Shaping a two-helix minibinder to an extradiol dioxygenase

A phenylalanine sits just after a proline in a loop of an extradiol dioxygenase from Rhodobacterales, offering two rings for a binder to lean on. This enzyme is our target, and the binder is a 64-residue protein with two helices.

Target: MKATAEVKQALHAVALVVPDYDAAIAFYCGQLGWHLAEDIDQGHKRWVRILPPGATQGSLILAQASGPEQSAAIGNQFGGRVGLFLTTDDFARDHARMLAQGVHFEEAPRSEPYGTVAVWQDPFGNRWDLLEFTSA

Starting binder: GSSYSSAEKDRLKAILKYFKRELKILRRLMKRNGSRGRATRKIIKRFIKAFKRFLKRHYKILNQ

Predicted starting complex, target first:
């Protein structure tokens, strides 16, 4: 018998710099149907965490930009690259739903060896892949 | 302060363009689908409030 100690870690959240908490909530939660997991008023800032539909991991913490450096990072915190990757269990369904919500897709869907993908933008210029991996 | 880089000003103008475009999209969605249009009214109000806060916060830069 081989008993292995199980290491448990997870990426809980990534901070996303946005121009306004409520603008981001309106887009991600209102238009895209993400879950507003936490919205806690801490006085001089808010703790706002959002999750993709059906997800239990891989959340965003919304960080409202403060000062010139953070303002310059809005839509640019990943150096102009696609920095965020949203997986789906049904690309065609979710791509169509996002188009119906007016989401800007930079390209038509592409078939790659690893799956179906298309680059899209949130209203603030953050670039995302919508991605469905190939199944076994 | 009142002294801003050209790059900061250009970024803020791009964000302003995104707010304007998003509001236009939301208004179109509201008109296209009657019942869904009513469902997005709260979203539009939230975006309008955020847009006004953005303009107020950056008024000096955007009007230089």
């Amino acid at each position: 018998m081989k008993a292995t100690a199980e290491v448990k870690q997870a990426l809980h959240a990534v901070a996303l710099v946005v121009p306004d908490y409520d603008a981001a909530i309106a887009f991600y939660c209102g238009q895209l149907g993400w879950h507003l997991a936490e919205d806690i008023d801490q006085g001089h800032k808010r703790w706002v965490r959002i999750l993709p539909p059906g997800a239990t991991q891989g959340s965003l913490i919304l960080a409202q930009a403060s000062g010139p450096e953070q303002s310059a990072a809005i839509g640019n915190q990943f150096g102009g690259r696609v920095g965020l990757f949203l997986t789906t269990d049904d690309f065609a369904r979710d791509h169509a739903r996002m188009l119906a919500q007016g989401v800007h897709f930079e390209e038509a869907p592409r078939s790659e060896p690893y799956g179906t993908v298309a680059v899209w933008q949130d209203p603030f210029g953050n670039r995302w892949d919508l991605l469905e991996f190939t199944s076994a | 302060g009142s002294s801003y880089s050209s790059a900061e000003k250009d970024r803020l103008k791009a964000i302003l363009k995104y707010f304007k475009r998003e509001l236009k999209i939301l208004r179109r969605l509201m008109k296209r689908n009657g019942s869904r249009g009513r469902a997005t009214r709260k979203i539009i109000k939230r975006f309008i409030k955020a847009f006004k806060r953005f303009l107020k916060r950056h008024y000096k830069i955007l009007n230089q």

Every structure and binding outcome here is a prediction, with no measurement behind it. Each design is compared with the reference, the best sequence so far. Substitutions are always in the binder, and the residues they touch are the target's.

The starting binder has no reliable pose, so its contacts are unknown. The first design changes R to K at position 11, E to P at 22 and L to I at 26, all in helix 1. Together they shift predicted binding unfavorably. No pose emerges, and proline may disrupt the helix.

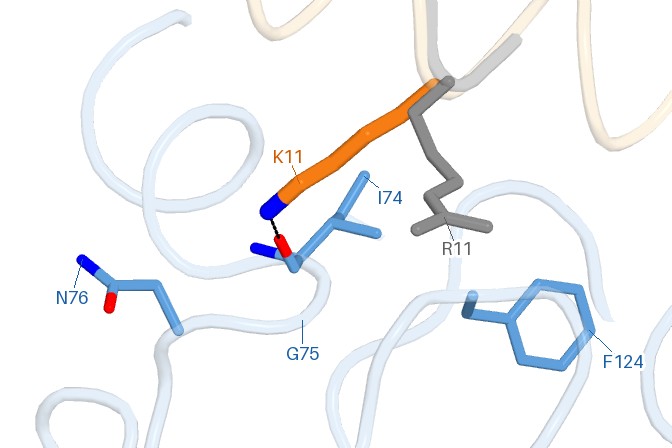
R to K at 11 near target I74, G75, N76 and F124, with the old side chain gray, the new orange and target residues blue. These views use one predicted model apiece and draw its polar contacts as dashes; the text goes by what most predictions agree on, which may be fewer bonds.

Next come L to F at 29 in helix 1, and A to N at 50 and R to Q at 57 in helix 2. Modeling suggests that the binder loses affinity. It remains unplaced, leaving no contacts to explain why.

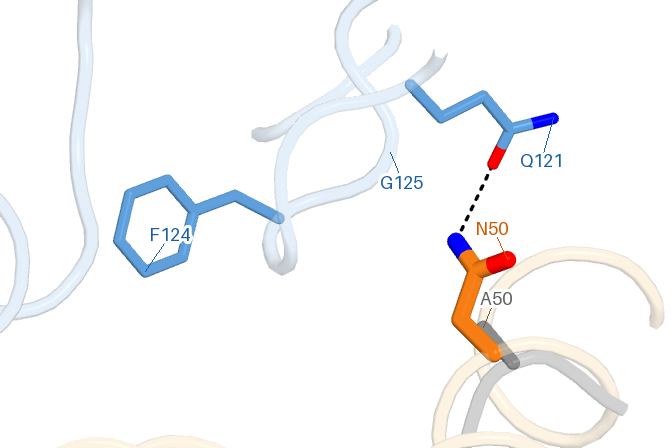
A to N at 50 near target Q121, F124 and G125.

Another design takes F to T at 19, E to D at 22 and L to P at 29. Relative to the reference, these seem to disfavor the modeled complex. The pose is still uncertain, and all three newcomers are poorer helix formers.

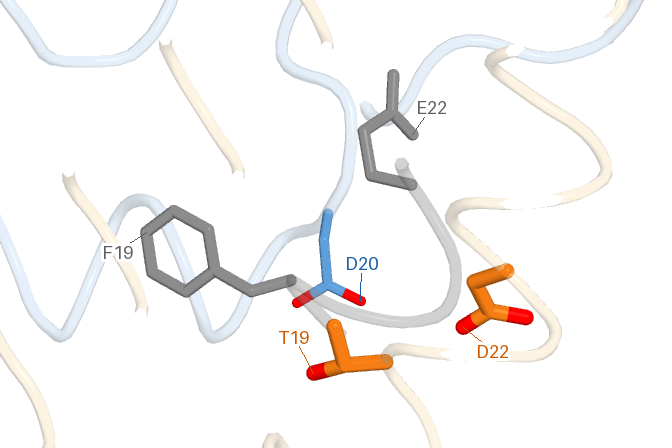
E to D at 22 and F to T at 19 near target D20.

L to G at 29 is paired with R to L at 36 and F to L at 47. The combination weakens predicted binding, again without a settled pose. Glycine may loosen helix 1.

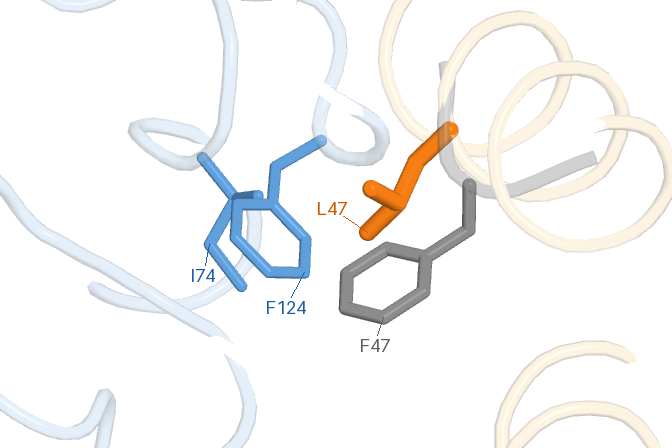
F to L at 47 near target I74 and F124.

Helix 1 now takes Y to R at 18, E to Q at 22 and K to R at 31. These shift predicted binding very favorably and become the reference. A pose appears: binder R18 hydrogen-bonds to target Q121 and lies along P123, F124 and G125, while binder Q22 hydrogen-bonds to Q31 and touches P123. Arginine plausibly suits this loop because its long stem packs while its tip donates hydrogen bonds. Binder R31 makes no lasting contact, though credit cannot be divided.

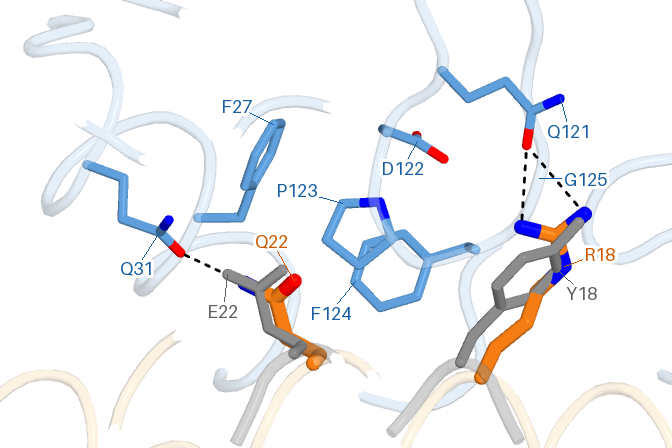
Y to R at 18 and E to Q at 22 near target Q31, Q121, P123 and F124.

The next substitutions are F to I at 19, Q to W at 22 and R to K at 53. The old residues touch, respectively, target P19 and A23, Q31 and P123, and the acidic D20 and D22. Modeling suggests a large loss of affinity. The pose dissolves, perhaps because tryptophan crowds the loop or lysine bridges the two acids less well.

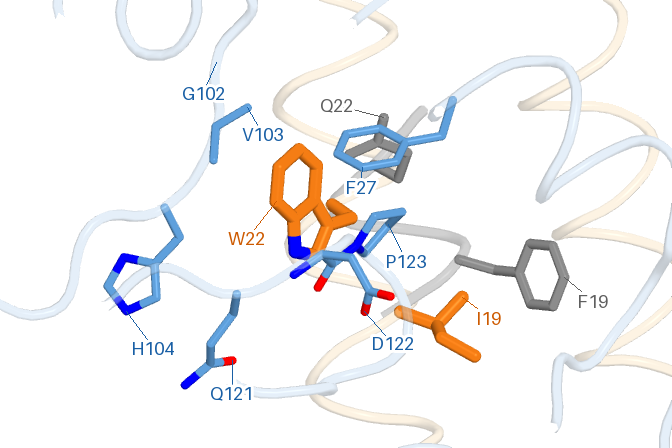
Q to W at 22 and F to I at 19 near target F27, Q121 and P123.

Then come I to W at 15, I to L at 43 and R to N at 46. Binder I15 rests on target P19 and I74, I43 on A26, G30 and Q31, and R46 on A26. These changes seem to strongly disfavor the predicted complex. No dependable pose survives; tryptophan may be too bulky and asparagine too short.

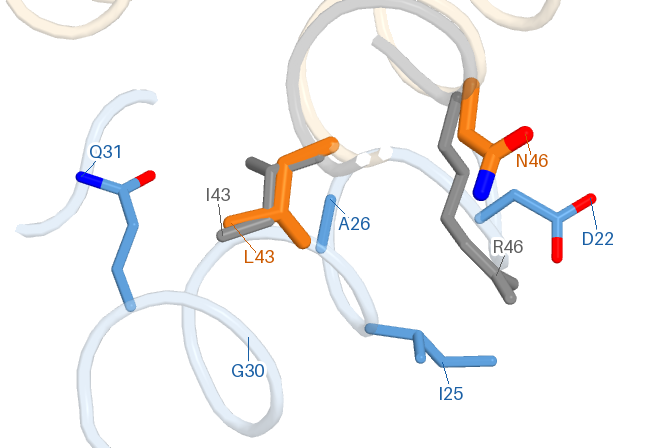
I to L at 43 and R to N at 46 near target D22, A26, G30 and Q31.

Y to W at 4, R to K at 46 and F to E at 54 replace residues touching target P68, A26 and P19, respectively. They sharply weaken predicted binding, and the pose is lost. Putting a charge where a ring packed is a plausible cause.

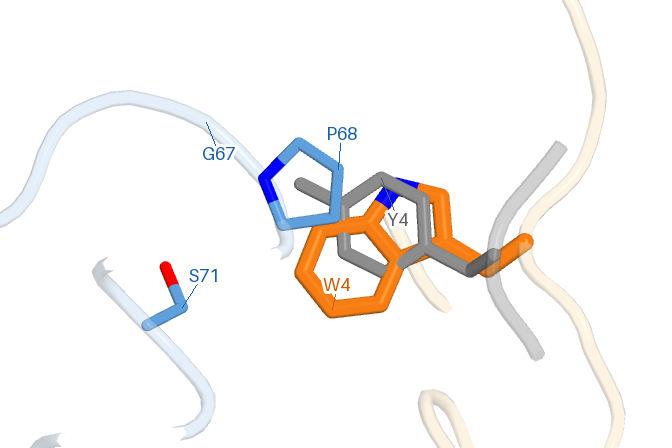
Y to W at 4 near target G67, P68 and S71.

L to H at 12, R to L at 18 and I to N at 43 alter a faint contact with target S71, the bond to Q121 and the packing around G30. Predicted binding shifts very unfavorably, with no clear pose. Leucine cannot supply arginine's hydrogen bond, and asparagine offers little nonpolar surface.

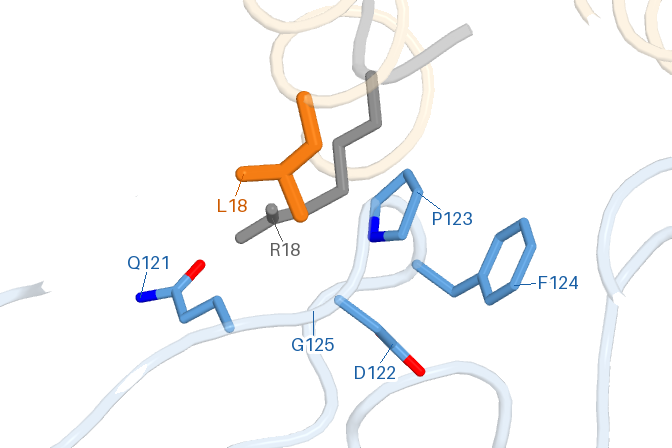
R to L at 18 near target Q121, P123, F124 and G125.

Y to W at 4 returns with I to D at 15 and R to V at 18, at positions touching target P68, I74 and the F124 loop. Modeling suggests that affinity falls steeply. The binder loses its placement, possibly because aspartate faces nonpolar residues and valine cannot reach Q121.

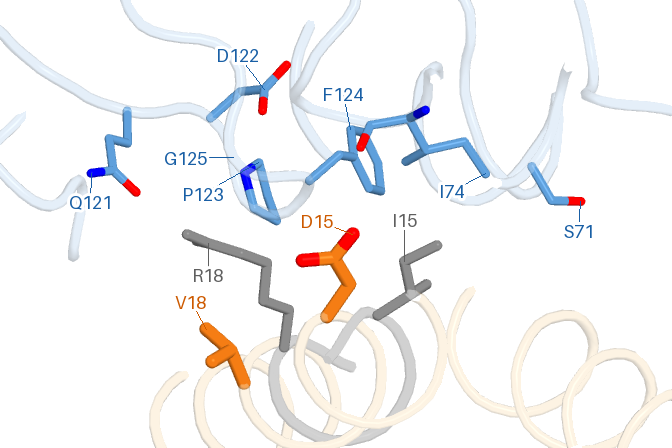
R to V at 18 and I to D at 15 near target I74, Q121 and F124.

Now consider E to I at 8, I to F at 43 and R to E at 57. Binder E8 touches target P68, I43 lies by G30, and R57 bonds to the backbone of P19. The trio seems to strongly favor the predicted complex and is carried forward. I8 spreads over target P68, E69 and A72, and E57 bonds to the backbone of G67. F43 covers A26, G30 and Q31, whose small alanine and glycine probably leave room for a ring. Elsewhere, binder R11 gains a backbone bond to A72 and F47 reaches P123, although a few packing contacts disappear.

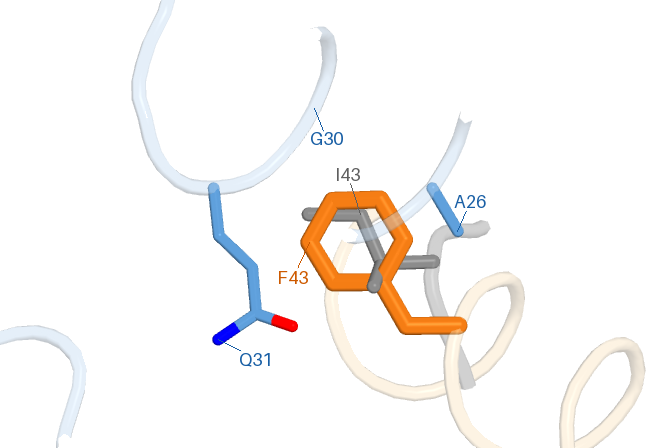
I to F at 43 near target A26, G30 and Q31.

The following design has L to K at 26, F to L at 47 and H to W at 58. Binder L26 grazes target Q31, F47 packs against A23, P123 and F124, and H58 hydrogen-bonds to S71. Predicted binding weakens greatly and the pose becomes unreliable. Leucine may underfill the space, while tryptophan may not fit histidine's niche.

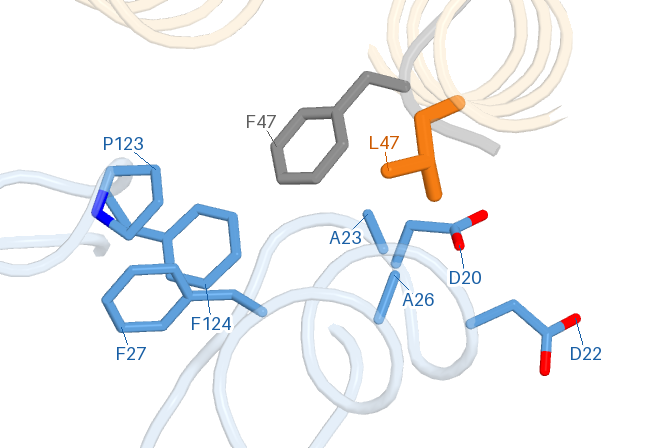
F to L at 47 near target A23, F27, P123 and F124.

I to M at 15, R to G at 46 and A to V at 50 change residues lying on target I74, on D22 and A26, and on D20. They shift predicted binding very unfavorably. M15 keeps I74 and V50 adds P19, but G46 touches nothing steadily and binder R11 loses its two backbone bonds. Glycine may cost both packing and helix stability.

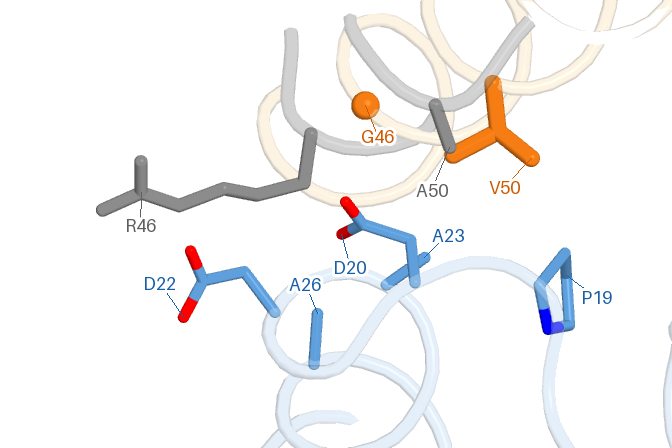
A to V at 50 and R to G at 46 near target P19, D20, D22 and A26.

Next are F to L at 19, F to Y at 43 and E to D at 57, whose current partners include target P19, G30 and G67. Modeling suggests a loss of affinity. L19 moves to target F124, Y43 trades Q31 for I25, and binder F47 leaves P123 and F124. D57 loses the backbone bond, probably because it is one carbon shorter.

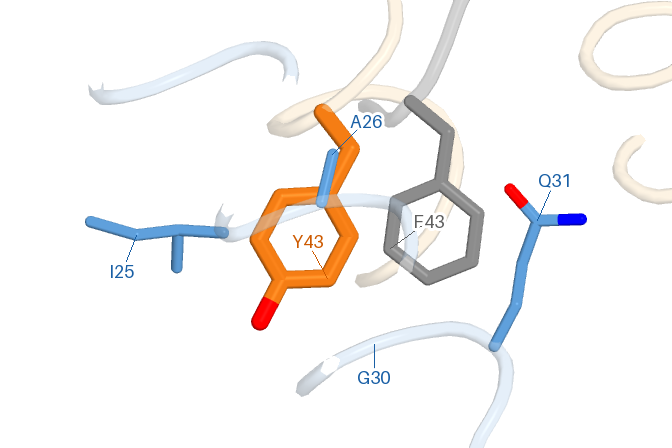
F to Y at 43 near target I25, A26, G30 and Q31.

R to V at 18, F to K at 19 and L to V at 26 replace the partners of target Q121 and P19 and a light touch on Q31. The set seems to strongly disfavor the modeled complex. No firm pose remains, plausibly because both a hydrogen bond and a packing ring are gone.

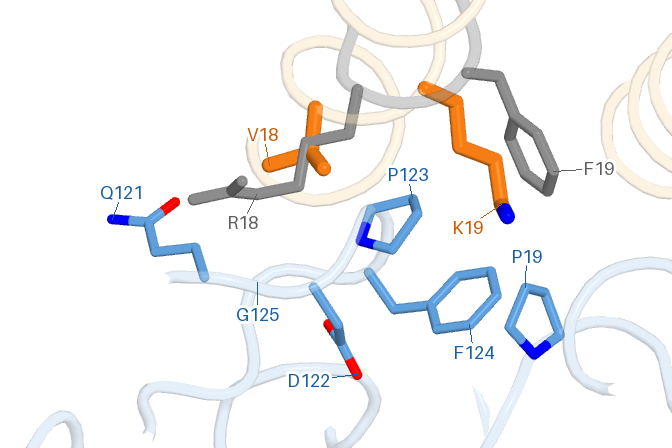
R to V at 18 and F to K at 19 near target P19, Q121 and F124.

Another design combines R to Y at 11, R to M at 18 and I to V at 25. Binder R11 bonds to the backbone of target A72 and I74, R18 bonds to Q121, and I25 rests on G102. Predicted binding weakens sharply. In a shifted pose, Y11 packs around A72, M18 meets I74 and F124, and V25 only brushes the surface. Packing apparently does not make up for the arginines' hydrogen bonds.

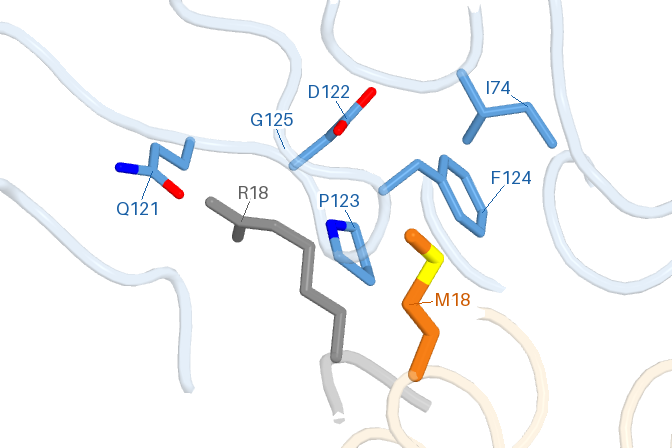
R to M at 18 near target I74, Q121 and F124.

I to L at 15, R to P at 18 and R to D at 46 affect contacts with target I74, Q121 and D22. Predicted binding shifts very unfavorably, leaving no credible pose. Proline may kink helix 1, and aspartate may repel target D22.

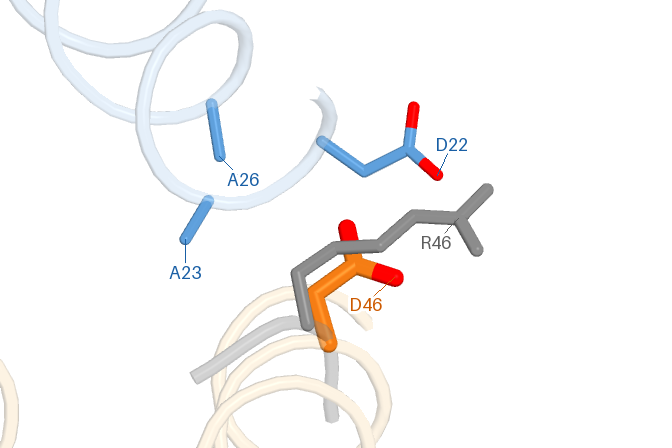
R to D at 46 near target D22, A23 and A26.

Then come I to M at 8, R to W at 18 and F to Q at 43, where the reference covers target P68, the F124 loop and G30. Modeling suggests that affinity drops. The binder repositions: M8 meets target S71 and A72, while W18 packs on A23, F27, P123 and F124 and bonds to Q31. Q43 loses contact, so tryptophan's new interactions may not offset what is given up.

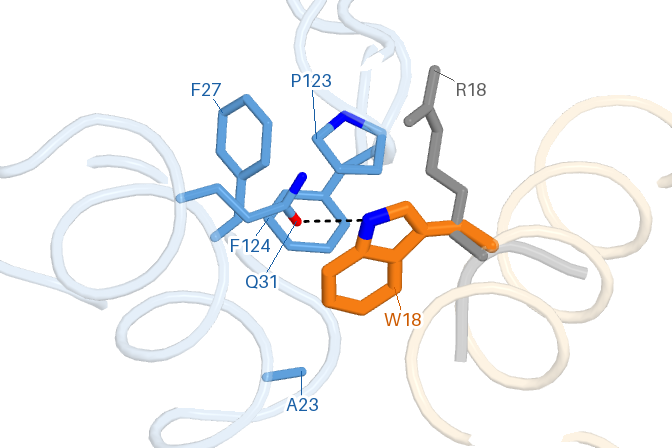
R to W at 18 near target A23, F27, Q31, P123 and F124.

Y to R at 4, I to M at 15 and T to F at 40 replace a residue skimming target E69, one packing on I74 and one with no steady partner. Relative to the reference, they seem to favor the predicted complex and are kept. R4 still only skims E69, but M15 spans I74 and F124, F40 reaches Q101, and binder R53 gains a backbone bond to P19. The added packing probably helps, though M15 also appeared in a losing design and cannot take sole credit.

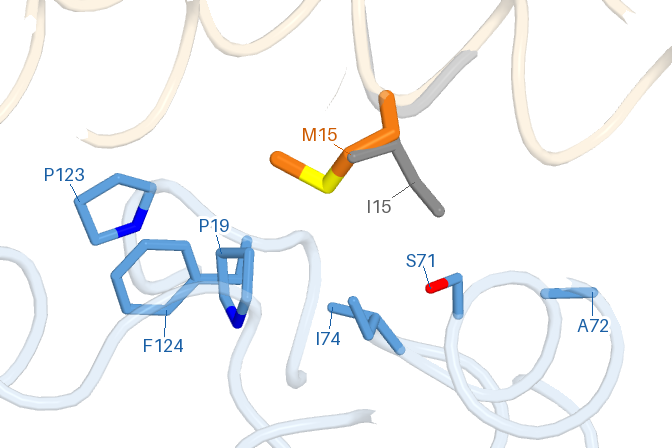
I to M at 15 near target P19, I74, P123 and F124.

That design is the best overall, with a confidently modeled interface and far better predicted binding than the start.

Final binder: GSSRSSAIKDRLKAMLKRFKRQLKILRRLMRRNGSRGRAFRKFIKRFIKAFKRFLKEHYKILNQ

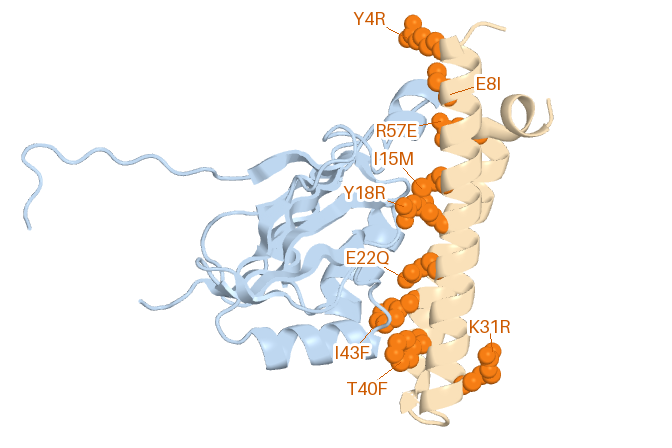
The final complex, with the target pale blue, the binder pale orange and side chains that differ from the start as orange spheres.

The predictions favor a binder that surrounds the target's F124 loop with R18, M15, Q22 and F47. Arginine at 18 has the most support, since every design replacing it fares worse, though always alongside other substitutions. Nonpolar side chains suit the flatter patches: I8 on target P68 and A72, F19 on P19, F43 over A26 and G30, and F40 on Q101.

Polar residues hold the edges, with binder R11 and E57 reaching target backbone, H58 bonding to S71, and R46 and R53 facing the acidic D22 and D20. The models argue against shortening these side chains, adding acid near those aspartates, trading packing residues for charged ones, or putting proline or glycine into the helices.